The surface that this binder covers on FliT, a protein from Chitinimonas taiwanensis, is built from helices. It is a long stretch of leucine, valine, isoleucine, methionine and tryptophan side chains, with polar and charged residues among and around them. The binder, a 78-residue minibinder, lays two helices along it.

Target sequence: MAYRDLLLSTQELQTLARQEEWDALLEALPRQQAAQQAIEAAAPNLQQMPAEQREVLVDLLQQVEAANKETMTRIAAWRAEVATILDEIDSTRANAQRLHRAYGA

Starting binder sequence: MSLLEIVEEMQKVFKKFAKEFLKRLKKLKEILLANADDEDLIKKIKEYFDTIEEESKKYVKKVDKKFDKLKEKLKKKE

Predicted structure:
């Protein structure tokens, strides 16, 4: 079922983000995209869907959204870590220059 | 692959997830409103999702700008 495929592919990306397997995450993106496209092509009629089935779908989409949010947050955290490392390098160079001037060789 | 190219690729991944995330938030809102049968519940659903959507758009914009700043810093070092 296309919605279950979307959840599984989204959870795969979430797992890869937790493991910081960024290359594998990039390779797995097409599976999530394909699942999303299959749902869009099926164009399900939500208003004619029985109420019980709509409740299952709402729960499933909430799980998808939570997993995607975590993946986005972990990508943003990766960017922040890179920026912090670069700032630490710059600060080390500046501090070394200040120490060199203060002691005067 | 240079660190700048890696950061550019990760920014593309972030933007793709953000686009799909916002698209699905709108879809979830539509599903919940189709199930709502009283005016107070409809107002709560609309207020909740409008707030999440606004906050999420601000977050996406902020992170995207931080990616841009990181890329510019890396370009100056090269």
């Amino acid at each position: 079922m296309a919605y279950r495929d979307l959840l599984l592919s989204t959870q795969e990306l979430q797992t890869l983000a937790r493991q910081e397997e960024w290359d594998a995450l990039l390779e797995a993106l097409p599976r999530q995209q394909a699942a999303q496209q299959a749902i869009e092509a099926a164009a399900p009629n939500l208003q004619q869907m029985p109420a019980e089935q709509r409740e299952v779908l709402v729960d499933l989409l909430q799980q998808v959204e939570a997993a995607n949010k975590e993946t986005m947050t972990r990508i943003a955290a990766w960017r922040a870590e890179v920026a912090t490392i670069l700032d630490e390098i710059d600060s080390t160079r500046a501090n070394a220059q200040r120490l060199h001037r203060a002691y005067g060789a | 692959m240079s660190l700048l190219e890696i950061v550019e690729e990760m920014q593309k991944v972030f933007k793709k997830f953000a686009k799909e995330f916002l698209k699905r938030l709108k879809k979830l809102k539509e599903i919940l409103l189709a199930n709502a049968d009283d005016e107070d519940l409809i107002k709560k659903i609309k207020e909740y999702f409008d707030t999440i959507e606004e906050e999420s758009k601000k977050y996406v914009k902020k992170v995207d700008k931080k990616f841009d700043k990181l890329k510019e810093k890396l370009k100056k070092k090269e």

All structures and binding outcomes here are computed predictions, and none is measured. Each mutant carries one edit to the parent sequence, meaning the best binder so far, and is compared with that parent.

Problem: F67V replaces a phenylalanine in the binder's second helix with valine. What happens to computed binding?

Solution: It goes down sharply. In the parent, Phe67 rests against target Arg79, whereas the mutant cannot be placed on the target with confidence. Valine is much shorter and less suited to a helix, so it probably cannot supply the surface that the ring offers the arginine.

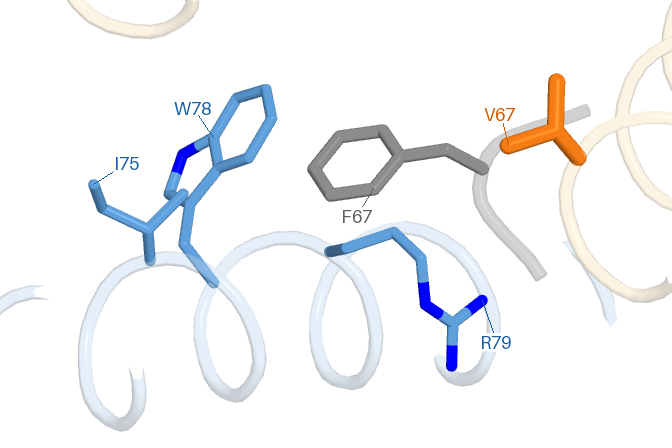
F67V laid onto the parent's pose, with the old side chain gray, the new one orange, and target Ile75, Trp78 and Arg79 blue. Dashes in these pictures mark polar contacts in a single prediction; the text goes by what most predictions agree on, which may be fewer bonds.

Problem: What does K77I, near the binder's C-terminus, do to the modelled interface?

Solution: It leaves it about as good as before. Lys77 forms a salt bridge with target Asp90 but also sits near the like charge of target Arg93. Isoleucine gives up both and only grazes target Leu86, against which binder Lys73 now packs. The lost attraction and repulsion may roughly cancel. The parent sequence stays.

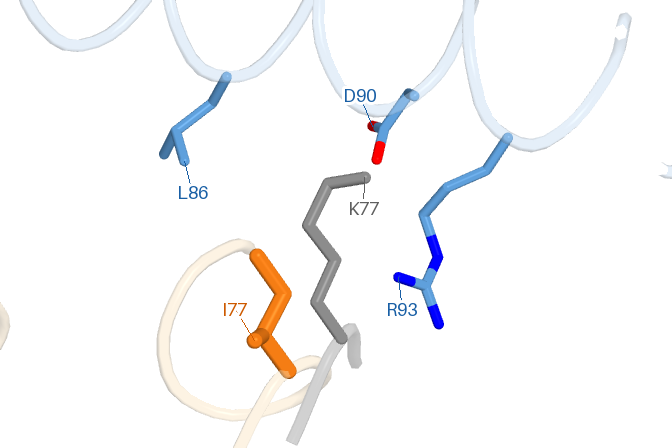
K77I beside target Leu86, Asp90 and Arg93.

Problem: F14M puts methionine in place of a phenylalanine in the first helix. How does this mutant fare?

Solution: It is a far poorer predicted binder. Phe14 lies on target Met72 and Ile75, and with methionine no reliable complex emerges. Both side chains are hydrophobic, which suggests that this spot also needs the breadth and rigidity of a ring.

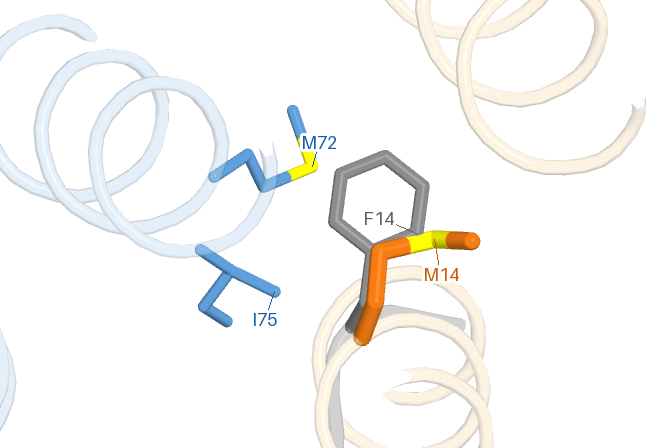
F14M with target Met72 and Ile75.

Problem: What follows when Y59L turns a second-helix tyrosine into leucine?

Solution: The modelled interface deteriorates greatly. Tyr59 only brushes target Met72, Thr73 and Ala76. Leucine packs more directly on Met72, yet binder Val13 and Phe17 both lose contact with target Ile75. The tyrosine may help position the neighbouring binder helix, a role that its own light contacts would not reveal.

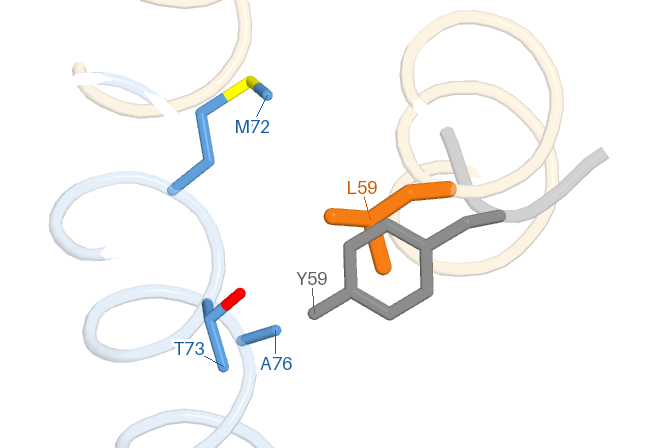
Y59L near target Met72, Thr73 and Ala76.

Problem: K66H exchanges a lysine of the second helix for histidine. Does computed binding change?

Solution: Yes, it goes down. Lys66 leans on target Arg79 despite their like charges, and histidine keeps the contact without that repulsion. Elsewhere, binder Phe21 gains target Asn68 and binder Tyr59 gains target Met72. However, binder Val13 leaves target Leu29 and Ile75, and binder Phe17 also leaves Ile75. These hydrophobic losses plausibly outweigh the gains.

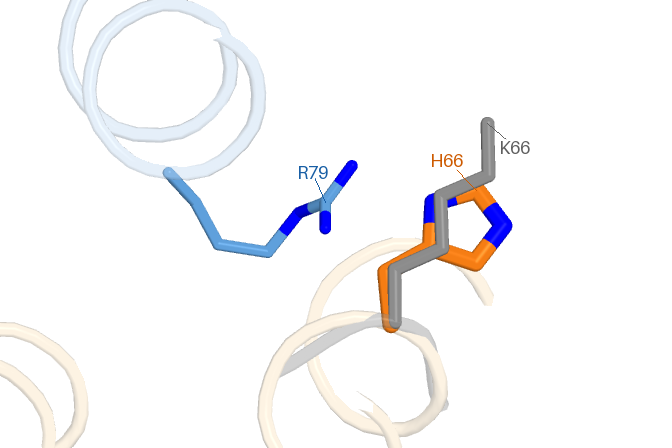
K66H next to target Arg79.

Problem: How does K77L, which places leucine near the end of the second helix, compare with the parent sequence?

Solution: Computed binding is essentially unchanged, and the edit is not kept. The bridge to target Asp90 and the repulsion from target Arg93 both disappear. Leucine skims target Leu86 and Asp90, while binder Lys73 gains Leu86. Together with the isoleucine mutant, this suggests that the charge at position 77 brings little net benefit.

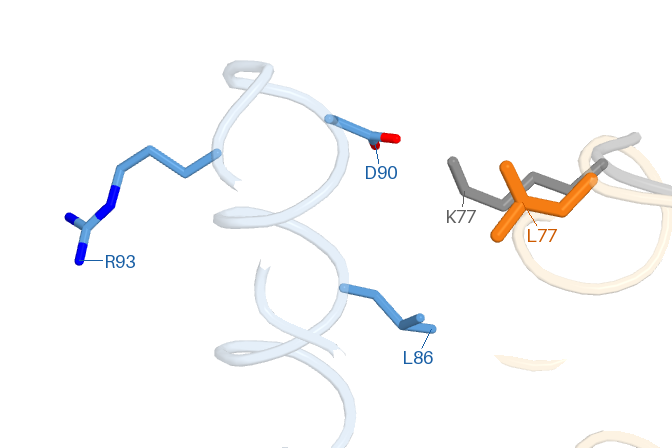
K77L with target Leu86, Asp90 and Arg93.

Problem: R24L trades a first-helix arginine for leucine. What is the effect?

Solution: The mutant is about as good a predicted binder as the parent, which stays in place. Arg24 makes a hydrogen bond to target Gln36 and a salt bridge to target Glu65, and lies against Val64 and Glu65. Leucine retains only the packing. Meanwhile binder Tyr59 gains target Met72, and binder Leu28 loses target Val58. The polar bonds may add little because forming them means giving up bonds to water.

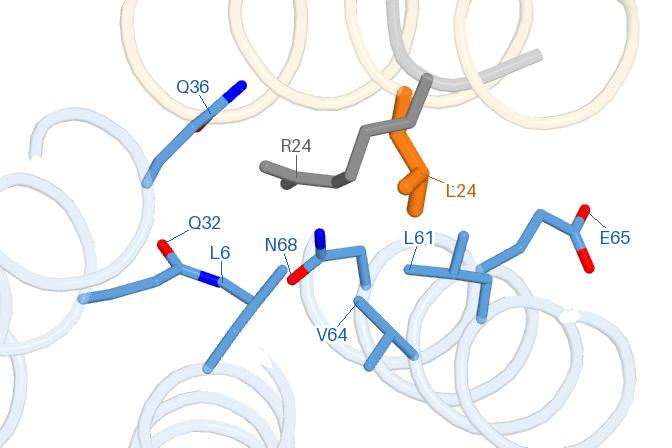
R24L among target residues including Gln36, Val64 and Glu65.

Problem: What comes of I31W, an isoleucine-to-tryptophan edit late in the first helix?

Solution: The modelled interface deteriorates. Ile31 fits against target Leu46, Leu57 and Val58. Tryptophan keeps the first two and reaches target Tyr3, Pro44 and Leu61, and binder Asn35 gains Leu46. Farther away, binder Val13, Phe17 and Arg24 lose target Leu29, Ile75 and Val64, respectively. The bulky ring seems to win local contacts by shifting the rest of the helix.

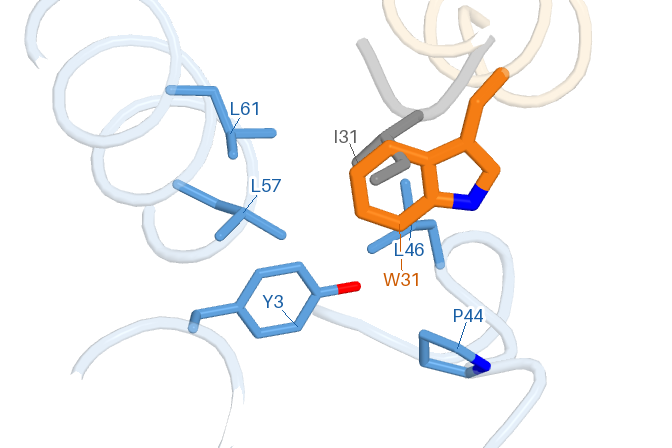
I31W, with the old binder laid onto the new pose, near target Tyr3, Pro44, Leu46, Leu57 and Leu61.

Problem: M10W brings tryptophan to a methionine position early in the first helix. How does computed binding respond?

Solution: It goes down steeply. Met10 nestles among target Trp22, Ile75 and Trp78, but the mutant's position on the target is uncertain. A flexible methionine can bend to fit between those side chains, where a large, rigid indole probably cannot.

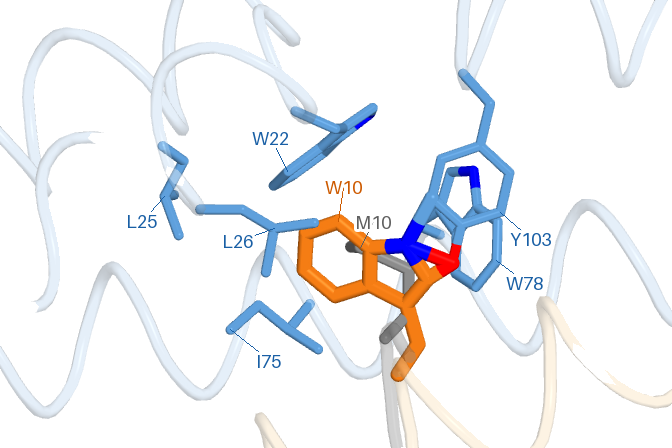
M10W amid target residues including Trp22, Ile75 and Trp78.

Problem: E9D shortens an acidic side chain in the first helix by one carbon. What results?

Solution: The modelled interface holds steady, and the parent sequence is retained. Glutamate and aspartate both touch target Leu26, so the extra length appears unnecessary. Binder Ile31 loses target Leu57 at no evident cost.

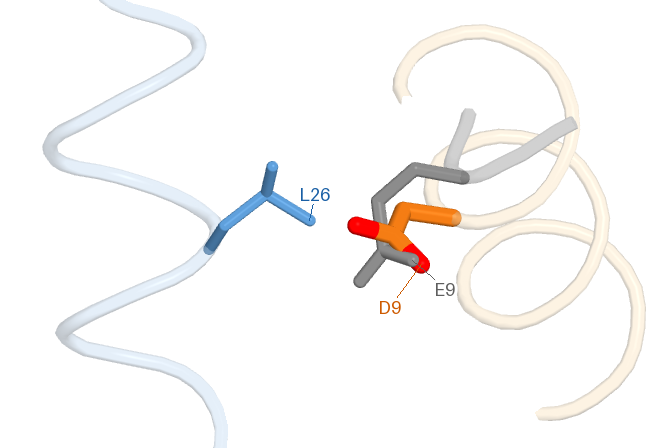
E9D beside target Leu26.

Problem: With Y59M, the second helix receives methionine in place of tyrosine. Where does this mutant stand?

Solution: It is a poorer predicted binder. Methionine settles on target Met72, which tyrosine only brushes, and binder Arg24, Leu25 and Lys73 gain target Leu6, Glu65 and Leu86, respectively. But Arg24 loses its bridge to Glu65, and binder Val13 and Phe17 part from target Ile75. Both replacements at position 59 share that last loss, which supports an indirect role for the tyrosine.

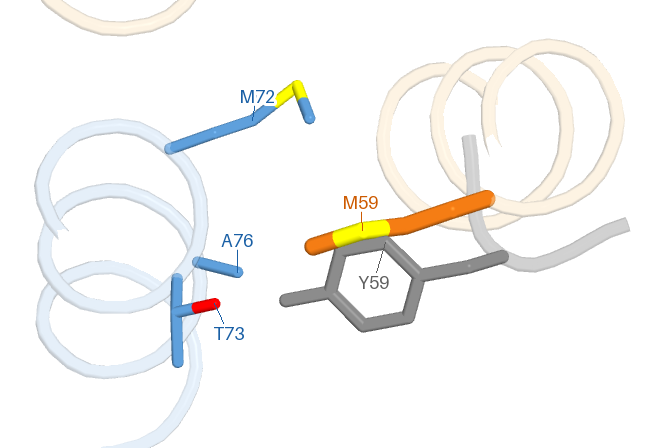
Y59M with target Met72, Thr73 and Ala76.

Problem: What happens when F17V substitutes valine for phenylalanine midway along the first helix?

Solution: The modelled interface deteriorates severely. Phe17 reaches target Leu13, Leu29, Asn68, Thr71, Met72 and Ile75, and the mutant has no dependable binding arrangement. The ring likely anchors the binder between target helices, in a pocket that valine would leave largely empty.

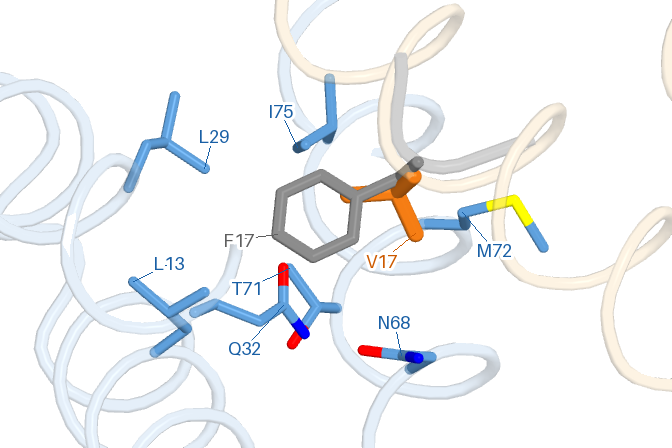
F17V laid onto the parent's pose, with target residues including Leu13, Leu29, Asn68, Met72 and Ile75.

Problem: F14K introduces lysine at a phenylalanine position in the first helix. What does the prediction say?

Solution: Computed binding goes far down. The parent's ring covers target Met72 and Ile75, while the lysine mutant yields no trustworthy pose. Losing the ring may be enough to explain this, as with methionine, and a charge against nonpolar side chains would add a further penalty.

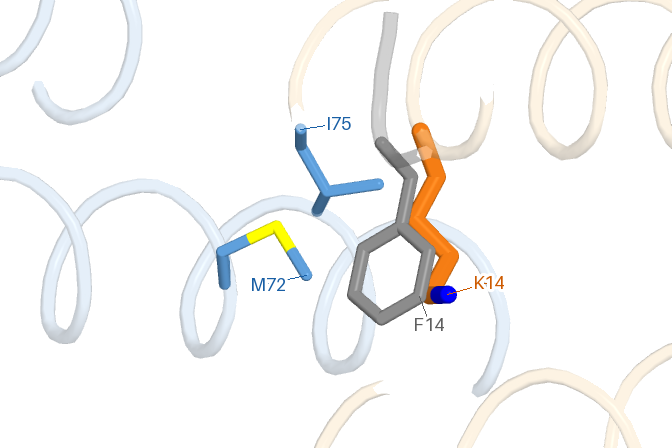
F14K near target Met72 and Ile75.

Problem: How does the design fare when N35D converts an asparagine at the end of the first helix to aspartate?

Solution: The modelled interface improves. Asn35 touches target Arg54 and makes a hydrogen bond to it, whereas Asp35 forms a salt bridge. Aspartate has nearly the same shape, so it probably adds charge attraction without disturbing the fit. This mutant becomes the parent sequence.

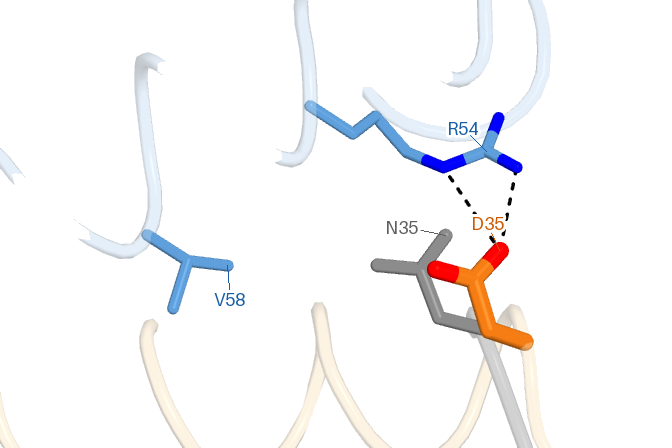
N35D with target Arg54 and Val58.

Problem: What does F67V do in the parent that now carries Asp35?

Solution: It again makes a much poorer predicted binder. Here Phe67 contacts target Ile75 as well as Arg79, and with valine the prediction finds no convincing complex. The distant new salt bridge apparently cannot make up for the ring.

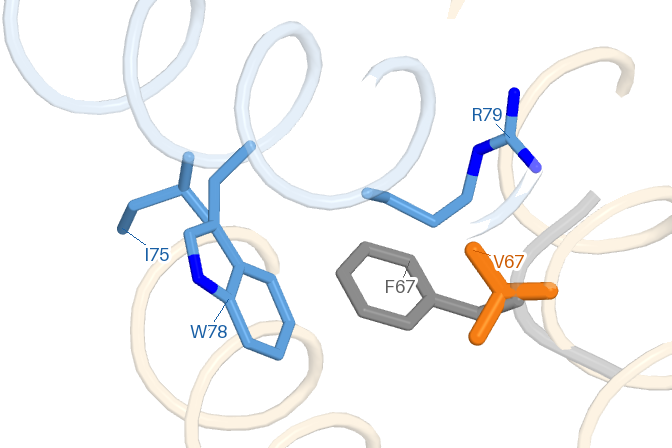
F67V laid onto the parent's pose, beside target Ile75, Trp78 and Arg79.

Problem: E20R reverses a charge in the first helix, from glutamate to arginine. What becomes of computed binding?

Solution: It goes down. Glu20 makes only glancing contact with target Gln36, while arginine forms a hydrogen bond to target Gln32. The contacts do not explain the decline. One possibility is repulsion from the binder's own Lys16, Lys23 and Arg24 on adjacent turns.

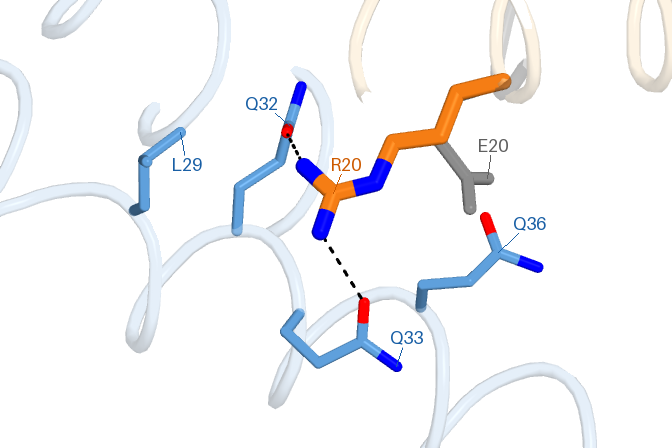
E20R near target Leu29, Gln32, Gln33 and Gln36.

Problem: What is the outcome of L70R, which swaps a second-helix leucine for arginine?

Solution: The modelled interface deteriorates drastically. Leu70 sits on target Val82 and Ala83, and the mutant cannot be docked with any certainty. That small nonpolar patch suits leucine and presumably offers nothing to compensate for burying a charge.

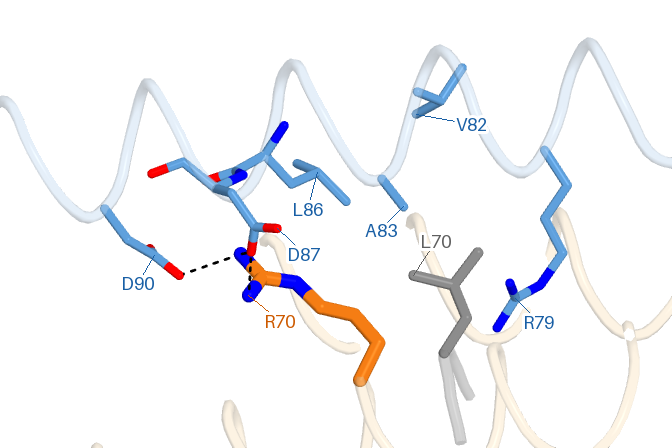
L70R with target residues including Arg79, Val82, Ala83 and Leu86.

Problem: F14Y adds a hydroxyl to the phenylalanine ring at binder position 14. How does the mutant compare?

Solution: Computed binding stays level, so the parent keeps Phe14. Tyrosine covers target Met72 and Ile75 just as phenylalanine does. Set beside the methionine and lysine mutants, this points to the aromatic ring as the important feature.

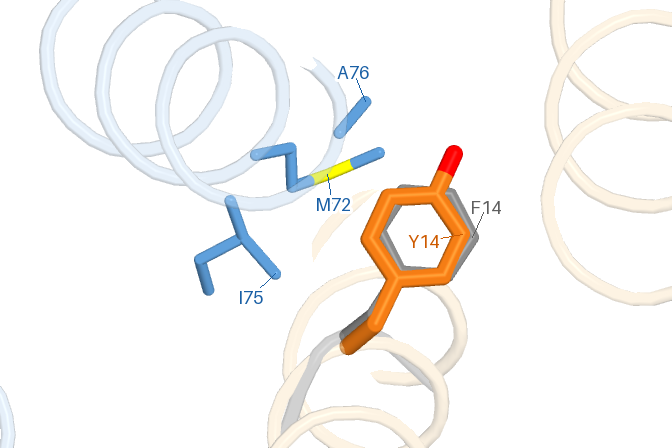
F14Y beside target Met72, Ile75 and Ala76.

Problem: L28I replaces a first-helix leucine with its isomer, isoleucine. What effect does that have?

Solution: The mutant is a better predicted binder, and the edit is kept. In this parent, Leu28 touches target Val58 and Gln62, whereas Ile28 meets target Leu61 and Gln62. Binder Phe17 gains a backbone hydrogen bond with target Asn68, and binder Phe21 and Arg24 gain packing on Asn68 and Leu61, respectively. Binder Val13 loses target Leu26, and binder Ile31 loses target Leu57. Moving the side chain's branch point may let the helix seat more favorably.

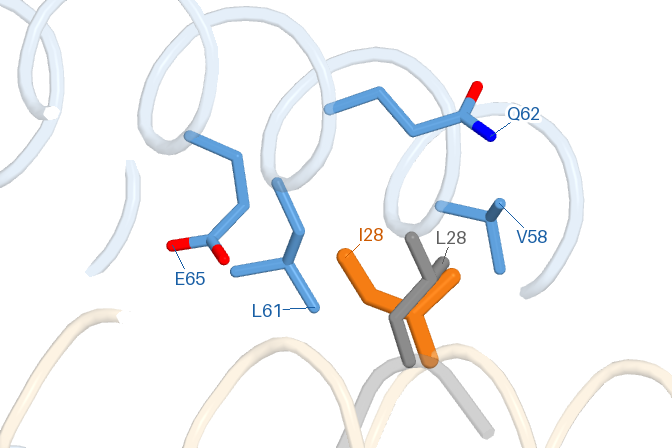
L28I among target Val58, Leu61, Gln62 and Glu65.

The best design overall carries N35D and L28I. It is a far better predicted binder than the starting design, and its interface is modelled with confidence.

Final binder sequence: MSLLEIVEEMQKVFKKFAKEFLKRLKKIKEILLADADDEDLIKKIKEYFDTIEEESKKYVKKVDKKFDKLKEKLKKKE

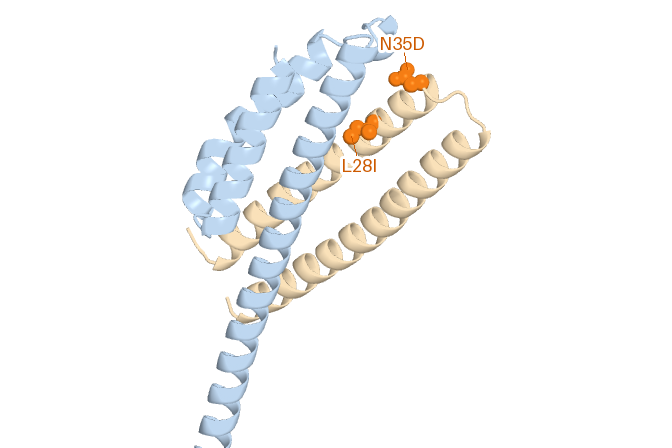
The whole final complex, with the target pale blue, the binder pale orange, and the side chains changed by L28I and N35D as orange spheres.

On this FliT surface, the predictions favor a closely fitted hydrophobic centre. The binder's first helix supplies a flexible Met10 among target Trp22, Ile75 and Trp78, a phenylalanine or tyrosine at position 14 over target Met72 and Ile75, and Phe17 in the pocket lined by target Leu13, Leu29 and Asn68. Its second helix supplies Phe67 against target Ile75 and Arg79, a nonpolar Leu70 on target Val82 and Ala83, and Tyr59, which seems to act indirectly. Toward the end of the first helix, the predictions prefer isoleucine at position 28, against target Leu61 and Gln62, and aspartate at 35, facing target Arg54.

Binder positions 9, 24 and 77 tolerate the replacements tried, even where a salt bridge is lost. The predictions disfavor removing the rings at 14, 17, 59 or 67, and placing tryptophan at 10 or 31, arginine at 20 or 70, or histidine at 66. They also disfavor new local contacts that come at the expense of the packing between binder Phe17 and target Ile75.